# Designing a nanobody against a galectin-1-like protein

The target was a galectin-1-like protein from Dromiciops gliroides.

Target sequence: MPMKTVFQKLNLQPGEHMKILGDIPPDAKHFRFCLGKDEINFALHFNPRFNAYGDTKLIICTSREDAICFKSQKETHFPFVPGSRVEVGIIFEGSHFTMRLPDGFQFTYPNYLNFNKIDFFGIGGDFNLKMLDFE

Starting nanobody (VHH), numbered sequentially rather than by an antibody scheme: EVQLVESGGGLVQPGGSLRLSCAASGGTSSDLNIGWFRQAPGKEREFVAAILTGRGTTAYADSVKGRFTISADNSKNTAYLQMNSLKPEDTAVYYCAKMTRSSLGDWGQGTLVTVSS

This is the structural model for those sequences.
């Protein structure tokens, strides 16, 4: 599936916080935020799954290099509700990403590709973007 | 406080073009961070395009990529949405909004775009 929305030339630097606000449709199956260099190289593929790919209420994070996914990490804390408006924070720390979930829960994912900036932000699946802000 | 006013909507045949404007007033900023959204009858409001002039980035919904172009003129505090190759599916009320938390609850009246043969 192509990305629903793509930001390029983002120039996100280590230490910056992305705040992403949007609406999850009532019939959502999954959505994804992809941060990296381009459409085939993601340092972070953040993929909350309500009911998709055999997973139920599970967050999957992966890396993608030359279109090949690797380094899967599961997070079972799932504070996403279909039909609601949510805010997700993603902090690019340099060596890793910190995800801030809507209820304040946080977890990290390593920057396995060692990107020193993030130029690509893609949104896919069941997520209707309302705000993208930086700190 | 910044106010945003949409204009430029109208009736156009399929394949036609329209240019929407989003004029900002009441603020002074070197950056325009503007999103365009649309709402068709019976559907939820959806993202169309954004321009973040401070970062030099634009974004488009997949459904409009290649047909719509967002731009900004900072000297006029105005963002523009050039809509080409219009389709009946583009029929909606179009809204502009700042892409900041403080403006997410205050939608204007929008500007109606109708694409009909």
């Amino acid at each position: 599936m192509p990305m629903k929305t793509v930001f390029q030339k983002l120039n996100l630097q280590p230490g910056e916080h992305m705040k992403i606000l949007g609406d999850i449709p009532p019939d959502a199956k999954h959505f994804r935020f992809c941060l990296g260099k381009d459409e085939i190289n993601f340092a972070l593929h953040f993929n909350p799954r309500f009911n998709a790919y055999g997973d139920t209420k599970l967050i999957i994070c992966t890396s993608r290099e030359d279109a090949i996914c690797f380094k899967s990490q599961k997070e079972t804390h799932f504070p996403f509700v279909p039909g609601s408006r949510v805010e997700v924070g993603i902090i690019f720390e340099g060596s890793h990403f910190t995800m801030r979930l809507p209820d304040g829960f946080q977890f990290t994912y390593p920057n396995y590709l060692n990107f020193n900036k993030i130029d690509f932000f893609g949104i896919g699946g069941d997520f209707n973007l309302k705000m993208l802000d930086f700190e | 406080e910044v106010q945003l006013v949409e204009s430029g909507g109208g009736l156009v045949q399929p394949g036609g073009s329209l240019r929407l404007s989003c004029a900002a007033s009441g603020g002074t900023s070197s950056d325009l961070n503007i999103g365009w959204f649309r709402q068709a009858p019976g559907k939820e409001r959806e993202f169309v395009a954004a321009i973040l002039t401070g970062r030099g980035t634009t974004a488009y919904a997949d459904s409009v990529k290649g047909r719509f172009t967002i731009s900004a003129d900072n000297s006029k505090n105005t963002a523009y949405l050039q809509m080409n190759s219009l389709k009946p599916e583009d029929t909606a009320v179009y809204y502009c909004a700042k892409m900041t938390r403080s403006s997410l609850g205050d939608w204007g009246q929008g500007t109606l775009v109708t694409v009909s043969s």

Every structure and binding outcome here came from prediction, and none was measured in a lab.

## 1. T57A

The T57A swap, in the nanobody's CDR2, gave a better predicted binder. Thr57 had hydrogen-bonded to the backbone of the target's Gln8, whereas the smaller Ala57 rested against the target's Leu10. Two backbone-to-backbone hydrogen bonds appeared nearby, joining the nanobody's Thr58 to the target's Gln8 and its Tyr60 to the target's Val6. Trimming the side chain probably let the two backbones draw together and pair like strands in a sheet.

In CDR3, Arg101 moved away from the like charge of the target's Lys19, and Leu104 lost contact with the target's Met131. This candidate became the parent sequence.

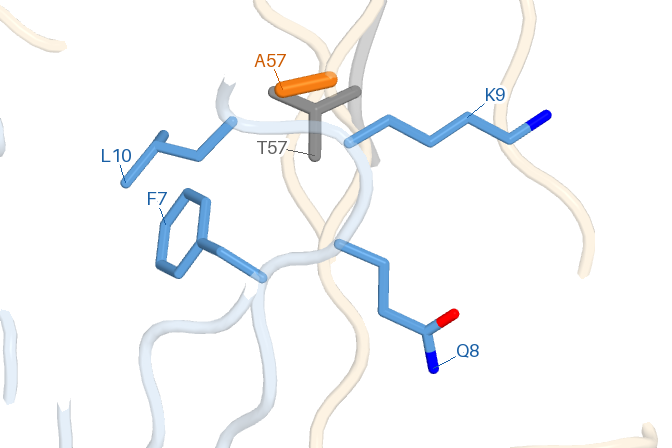
T57A beside the target's Phe7, Gln8, Lys9 and Leu10, with the old side chain in gray, the new one in orange and target residues in blue. Only one of the repeated predictions is pictured each time, with dashes for its possible hydrogen bonds; a bond that most other predictions lack is treated as absent in the text.

## 2. L52F

L52F, also in CDR2, was favored by the calculation over the parent sequence. Leu52 had sat against the target's Phe7 and Phe134. Phe52 kept both partners and reached the target's Leu132 as well, although the nanobody's Ala50 no longer touched Phe7.

These three target residues form a hydrophobic patch drawn from strands near opposite ends of the chain. A broad aromatic ring likely covered it more fully than leucine could. The swap was kept, so the parent sequence now carried T57A+L52F.

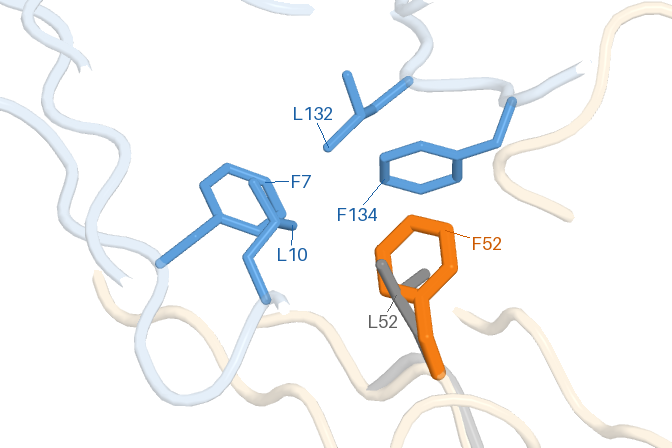
L52F among the target's Phe7, Leu10, Leu132 and Phe134.

## 3. F52S

Changing that CDR2 position again, with F52S, produced a far poorer predicted binder. Where the ring had met the target's Phe7, Leu132 and Phe134, serine made no lasting contact. A backbone hydrogen bond between the nanobody's Met99 and the target's Leu132 also disappeared. A short, polar side chain presumably left the greasy patch uncovered, and Phe52 stayed.

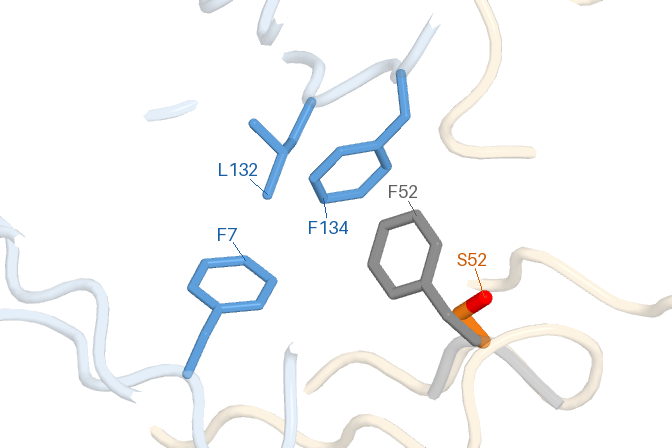
F52S with the target's Phe7, Leu132 and Phe134.

## 4. R55E

The calculation strongly disfavored R55E in CDR2. Arg55 had done three jobs: it formed a salt bridge with the target's Glu16, hydrogen-bonded to the loop backbone at the target's Leu10 and Asn11, and lay against the target's Phe134.

With glutamate there, the nanobody could not be placed reliably, so its new contacts were unknown. The chemistry suggests an explanation, since glutamate would bring a negative charge toward Glu16 and cannot donate hydrogen bonds to backbone carbonyls. The parent sequence was unchanged.

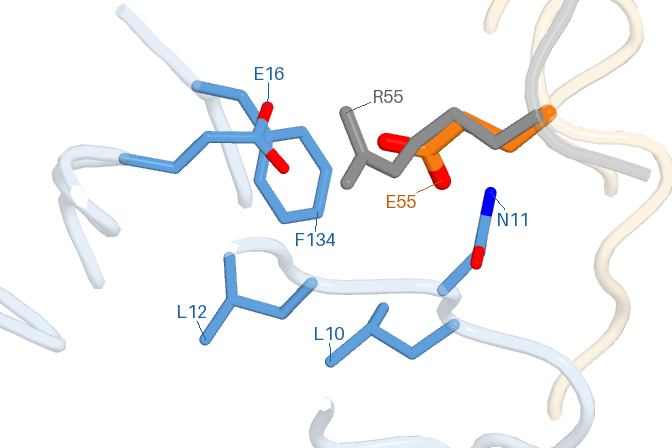
R55E, laid onto the parent sequence's pose, near the target's Leu10, Asn11, Leu12, Glu16 and Phe134.

## 5. T100V

T100V, in CDR3, was expected neither to help nor to hurt. Thr100 had leaned on the target's Asp133, and Val100 did the same. The two side chains have nearly the same shape, with a methyl group in valine replacing threonine's hydroxyl, so the hydroxyl seemed to contribute little. The swap was not carried forward.

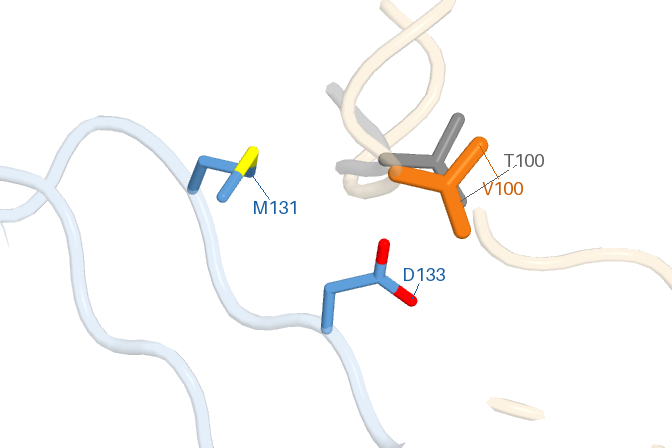
T100V next to the target's Met131 and Asp133.

## 6. R55Y

With R55Y in CDR2, the candidate was a much poorer predicted binder than the parent sequence. Tyr55 preserved part of arginine's role, hydrogen-bonding to the target's Glu16 and lying against both Glu16 and Phe134. However, the salt bridge was gone, as were the hydrogen bonds to the target backbone at Leu10 and Asn11. The backbone bond from the nanobody's Met99 to the target's Leu132 was lost too.

One neutral hydroxyl apparently could not replace a charged group able to donate several hydrogen bonds at once. Arg55 was retained.

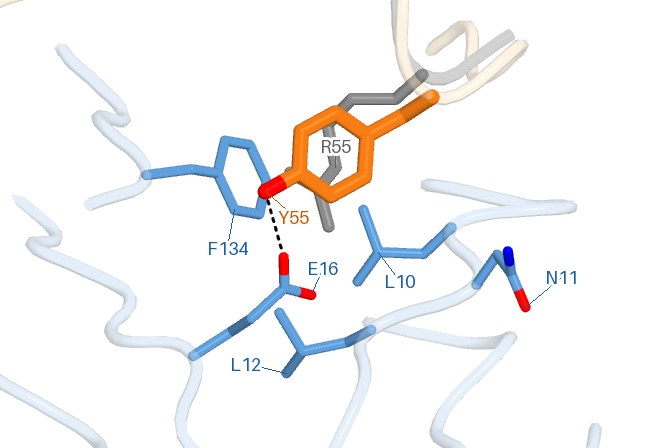
R55Y alongside the target's Leu10, Asn11, Leu12, Glu16 and Phe134.

## 7. R55L

R55L was expected to hurt binding badly. No dependable arrangement of the two proteins emerged, leaving only the chemistry to reason from. Leucine could mimic the hydrocarbon stem of arginine, which had lain near the target's Phe134, but it offers nothing to the target's Glu16 or loop backbone. Hydrophobic character alone seemed insufficient at this CDR2 position, and the swap was dropped.

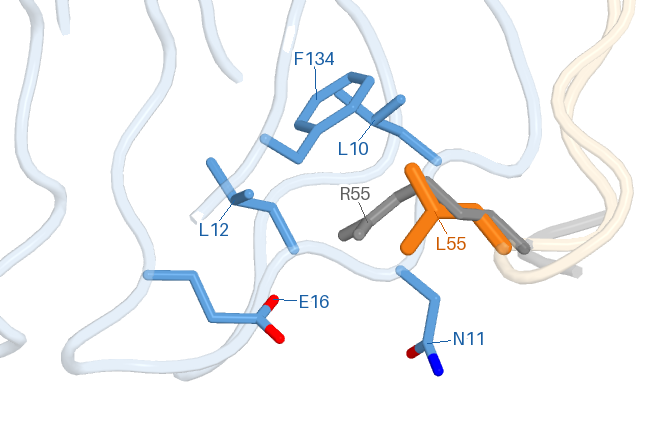
R55L shown with the target's Leu10, Asn11, Leu12, Glu16 and Phe134.

## 8. F52I

F52I, in CDR2, was heavily disfavored by the calculation. Ile52 still touched the target's Phe7 and Phe134 but no longer reached Leu132. The nanobody's Ala50 regained its contact with Phe7, while its Tyr60 lost the backbone hydrogen bond to the target's Val6.

Isoleucine thus had the same partners as the original leucine, and those contacts alone did not explain so large a drop. Its branch close to the backbone may have fitted awkwardly and disturbed the nearby strand pairing. Phenylalanine, the only residue tried here that spanned the whole patch, remained in the parent sequence.

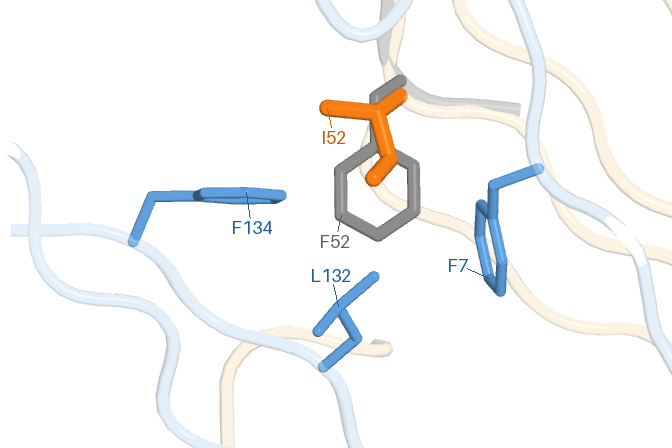
F52I against the target's Phe7, Leu132 and Phe134.

## 9. L104D

The CDR3 swap L104D left predicted binding about where it was. Leu104 had made a hydrophobic contact with the target's Leu21. Asp104 gave that up and instead settled against the target's Arg85, forming a salt bridge.

The two interactions may have been worth about the same, or neither may have mattered much. A salt bridge near solvent often adds little, because both charges already interact well with water. The parent sequence kept Leu104.

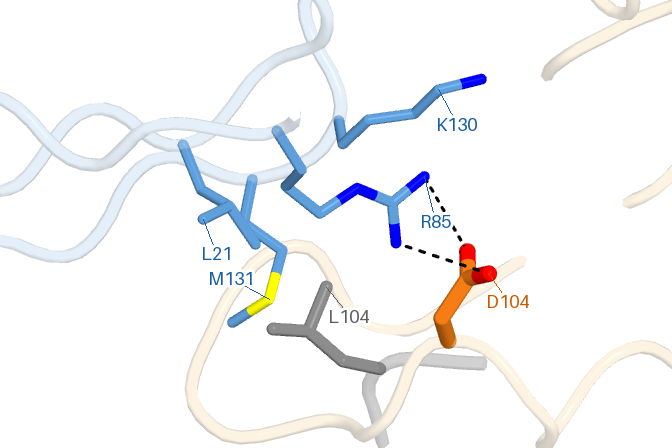
L104D near the target's Leu21, Arg85, Lys130 and Met131.

## 10. R55F

Putting phenylalanine at CDR2 position 55, the R55F swap, made a far poorer predicted binder. The prediction did not settle on a trustworthy complex. A ring might in principle pack beside the target's Phe134, but it has neither a positive charge for the target's Glu16 nor donors for the backbone at Leu10 and Asn11. The residue that had suited position 52 was evidently mismatched to this more polar spot, and it was not adopted.

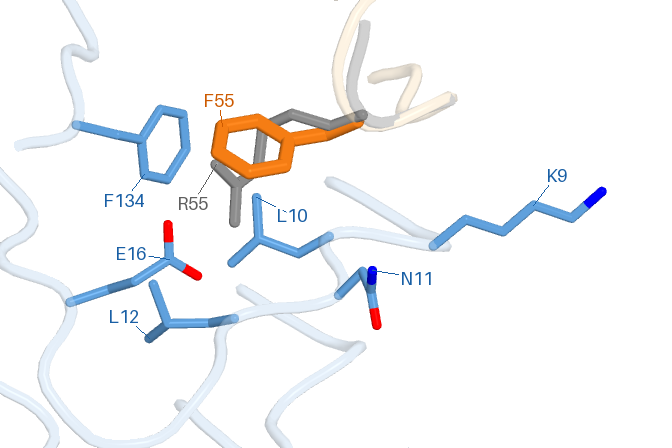
R55F, laid onto the parent sequence's pose, with the target's Lys9, Leu10, Asn11, Leu12, Glu16 and Phe134.

## 11. L104Y

The calculation neither favored nor disfavored L104Y in CDR3. Tyr104 kept leucine's contact with the target's Leu21, spread onto Arg85, Lys130 and Met131, and hydrogen-bonded to Arg85. The nanobody's Arg101 also came to rest on the target's Glu87, but its Met99 lost the backbone bond to the target's Leu132.

The wider footprint brought no net gain, perhaps because that loss offset it. Since leucine, aspartate and tyrosine all fared alike, a simpler reading is that position 104 was tolerant. The parent sequence stayed as it was.

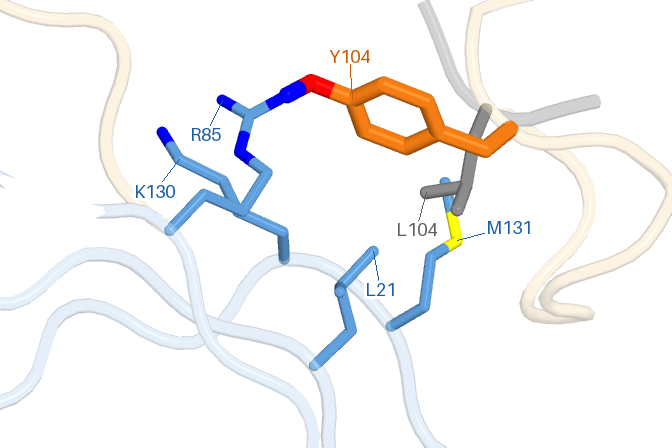
L104Y among the target's Leu21, Arg85, Lys130 and Met131.

## 12. R55V

R55V was sharply disfavored by the calculation. The candidate had no reliable docked position from which to read contacts. Valine is short and nonpolar, so from CDR2 it probably could not reach the target's Glu16 or loop backbone, and its side chain could not hydrogen-bond to them if it did. Arginine stayed in place.

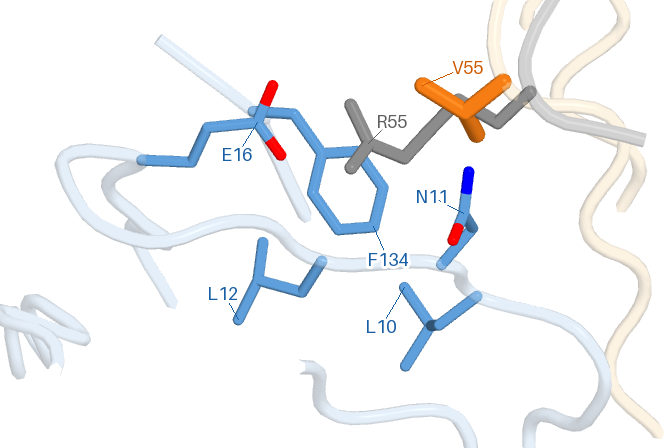
R55V beside the target's Leu10, Asn11, Leu12, Glu16 and Phe134.

## 13. R55W

The R55W swap was expected to hurt a great deal. How this nanobody would sit on the target remained uncertain. Tryptophan has bulk and one hydrogen-bond donor, but it is rigid and uncharged.

Acidic, aliphatic and aromatic replacements had now all fared much worse than Arg55. That pattern suggested a need for arginine's combination of reach, positive charge and multiple donors, though it could not separate their contributions. The parent sequence again kept Arg55.

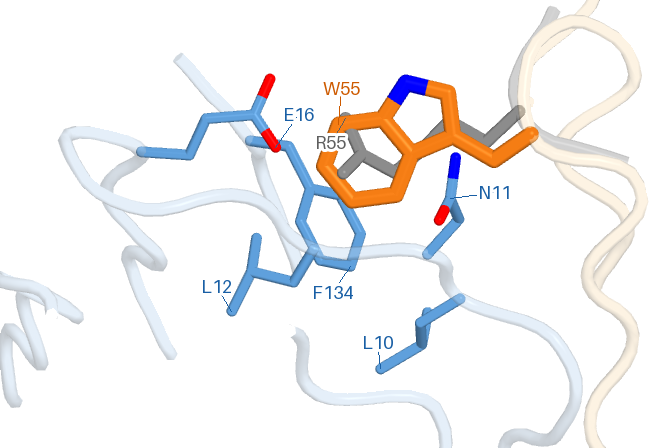
R55W with the target's Leu10, Asn11, Leu12, Glu16 and Phe134.

## 14. A57E

A57E, in CDR2, yielded a much poorer predicted binder. Ala57 had tucked against the target's Leu10, right beside the paired backbones, whereas the glutamate candidate could not be positioned with confidence. A longer, charged side chain would plausibly crowd that junction and bury a carboxylate against a hydrophobic neighbor. Alanine was kept.

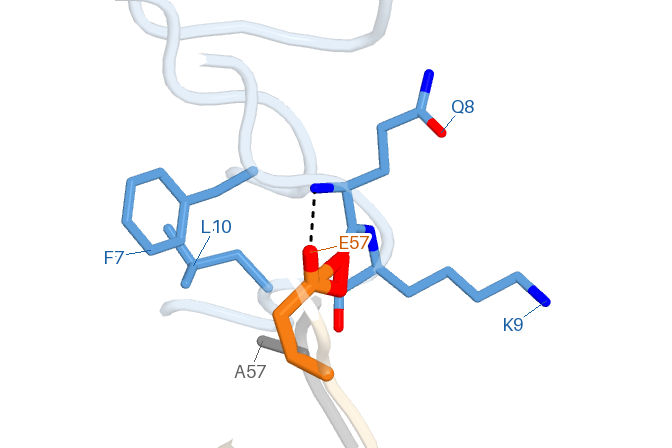
A57E next to the target's Phe7, Gln8, Lys9 and Leu10.

## 15. A57Y

The calculation also weighed heavily against A57Y. Again there was no credible complex to compare with alanine's contact on the target's Leu10. Tyrosine is uncharged, so size seemed the likeliest problem it shared with glutamate. That reading also fitted alanine's advantage over threonine, as the smallest residue tried at this CDR2 position did best. The swap was discarded.

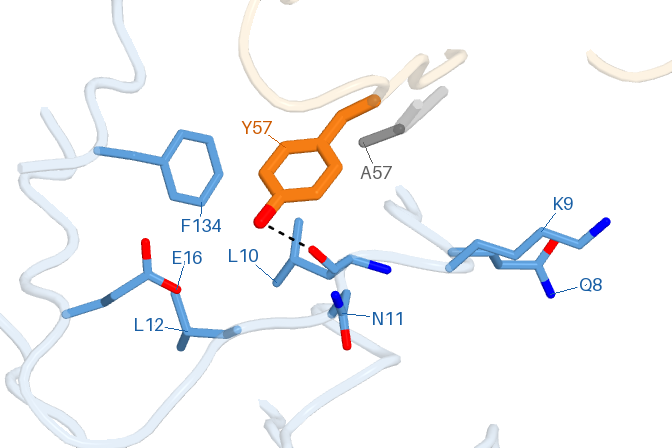
A57Y near the target's Gln8, Lys9, Leu10, Asn11, Leu12, Glu16 and Phe134.

## 16. T100A

With T100A in CDR3, the candidate was neither a better nor a poorer predicted binder. Thr100 had rested on the target's Asp133, while Ala100 only grazed Asp133 and Met131. The nanobody's Met99 traded its backbone hydrogen bond to the target's Leu132 for a packing contact with the same residue.

Threonine, valine and alanine were therefore roughly interchangeable here, and the Met99 bond appeared dispensable on its own. The swap was not taken up.

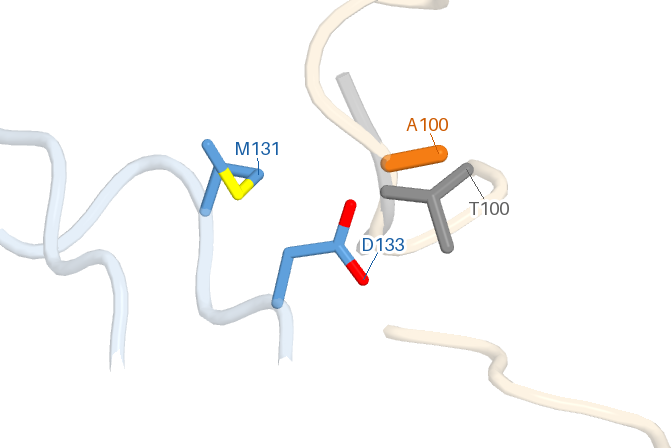
T100A beside the target's Met131 and Asp133.

## What this target wants

The best design was T57A+L52F, a far better predicted binder than the starting nanobody, with a confidently modelled interface.

Final sequence: EVQLVESGGGLVQPGGSLRLSCAASGGTSSDLNIGWFRQAPGKEREFVAAIFTGRGATAYADSVKGRFTISADNSKNTAYLQMNSLKPEDTAVYYCAKMTRSSLGDWGQGTLVTVSS

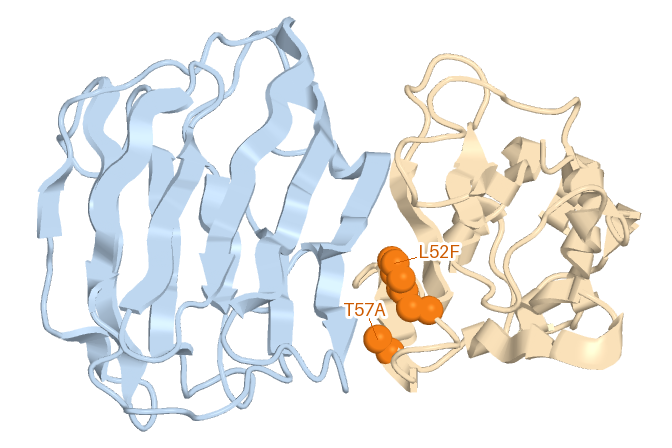
The whole final complex, with the target in pale blue, the nanobody in pale orange and the side chains that differ from the start as orange spheres.

Among the positions tested, three in CDR2 carried the predicted interface. At 52, the predictions favor a large aromatic side chain, phenylalanine, covering the target's Phe7, Leu132 and Phe134. At 55, they favor arginine, which bridges to the target's Glu16 and hydrogen-bonds to its backbone at Leu10 and Asn11. At 57, they favor a small alanine against the target's Leu10, apparently leaving room for the nanobody's Thr58 and Tyr60 to pair with the target's backbone at Gln8 and Val6.

The framework supported this arrangement in the model, with Phe37 on the target's Lys130, Phe47 on its Thr5 and Leu129, and Asp62 at its Lys4, but those residues were never varied. CDR3 positions 100 and 104 accepted every swap tried, and even a new salt bridge or extra packing at 104 brought no predicted gain.

The predictions argue against smaller aliphatic or polar side chains at 52, acidic or neutral replacements for Arg55, and anything bulky at 57.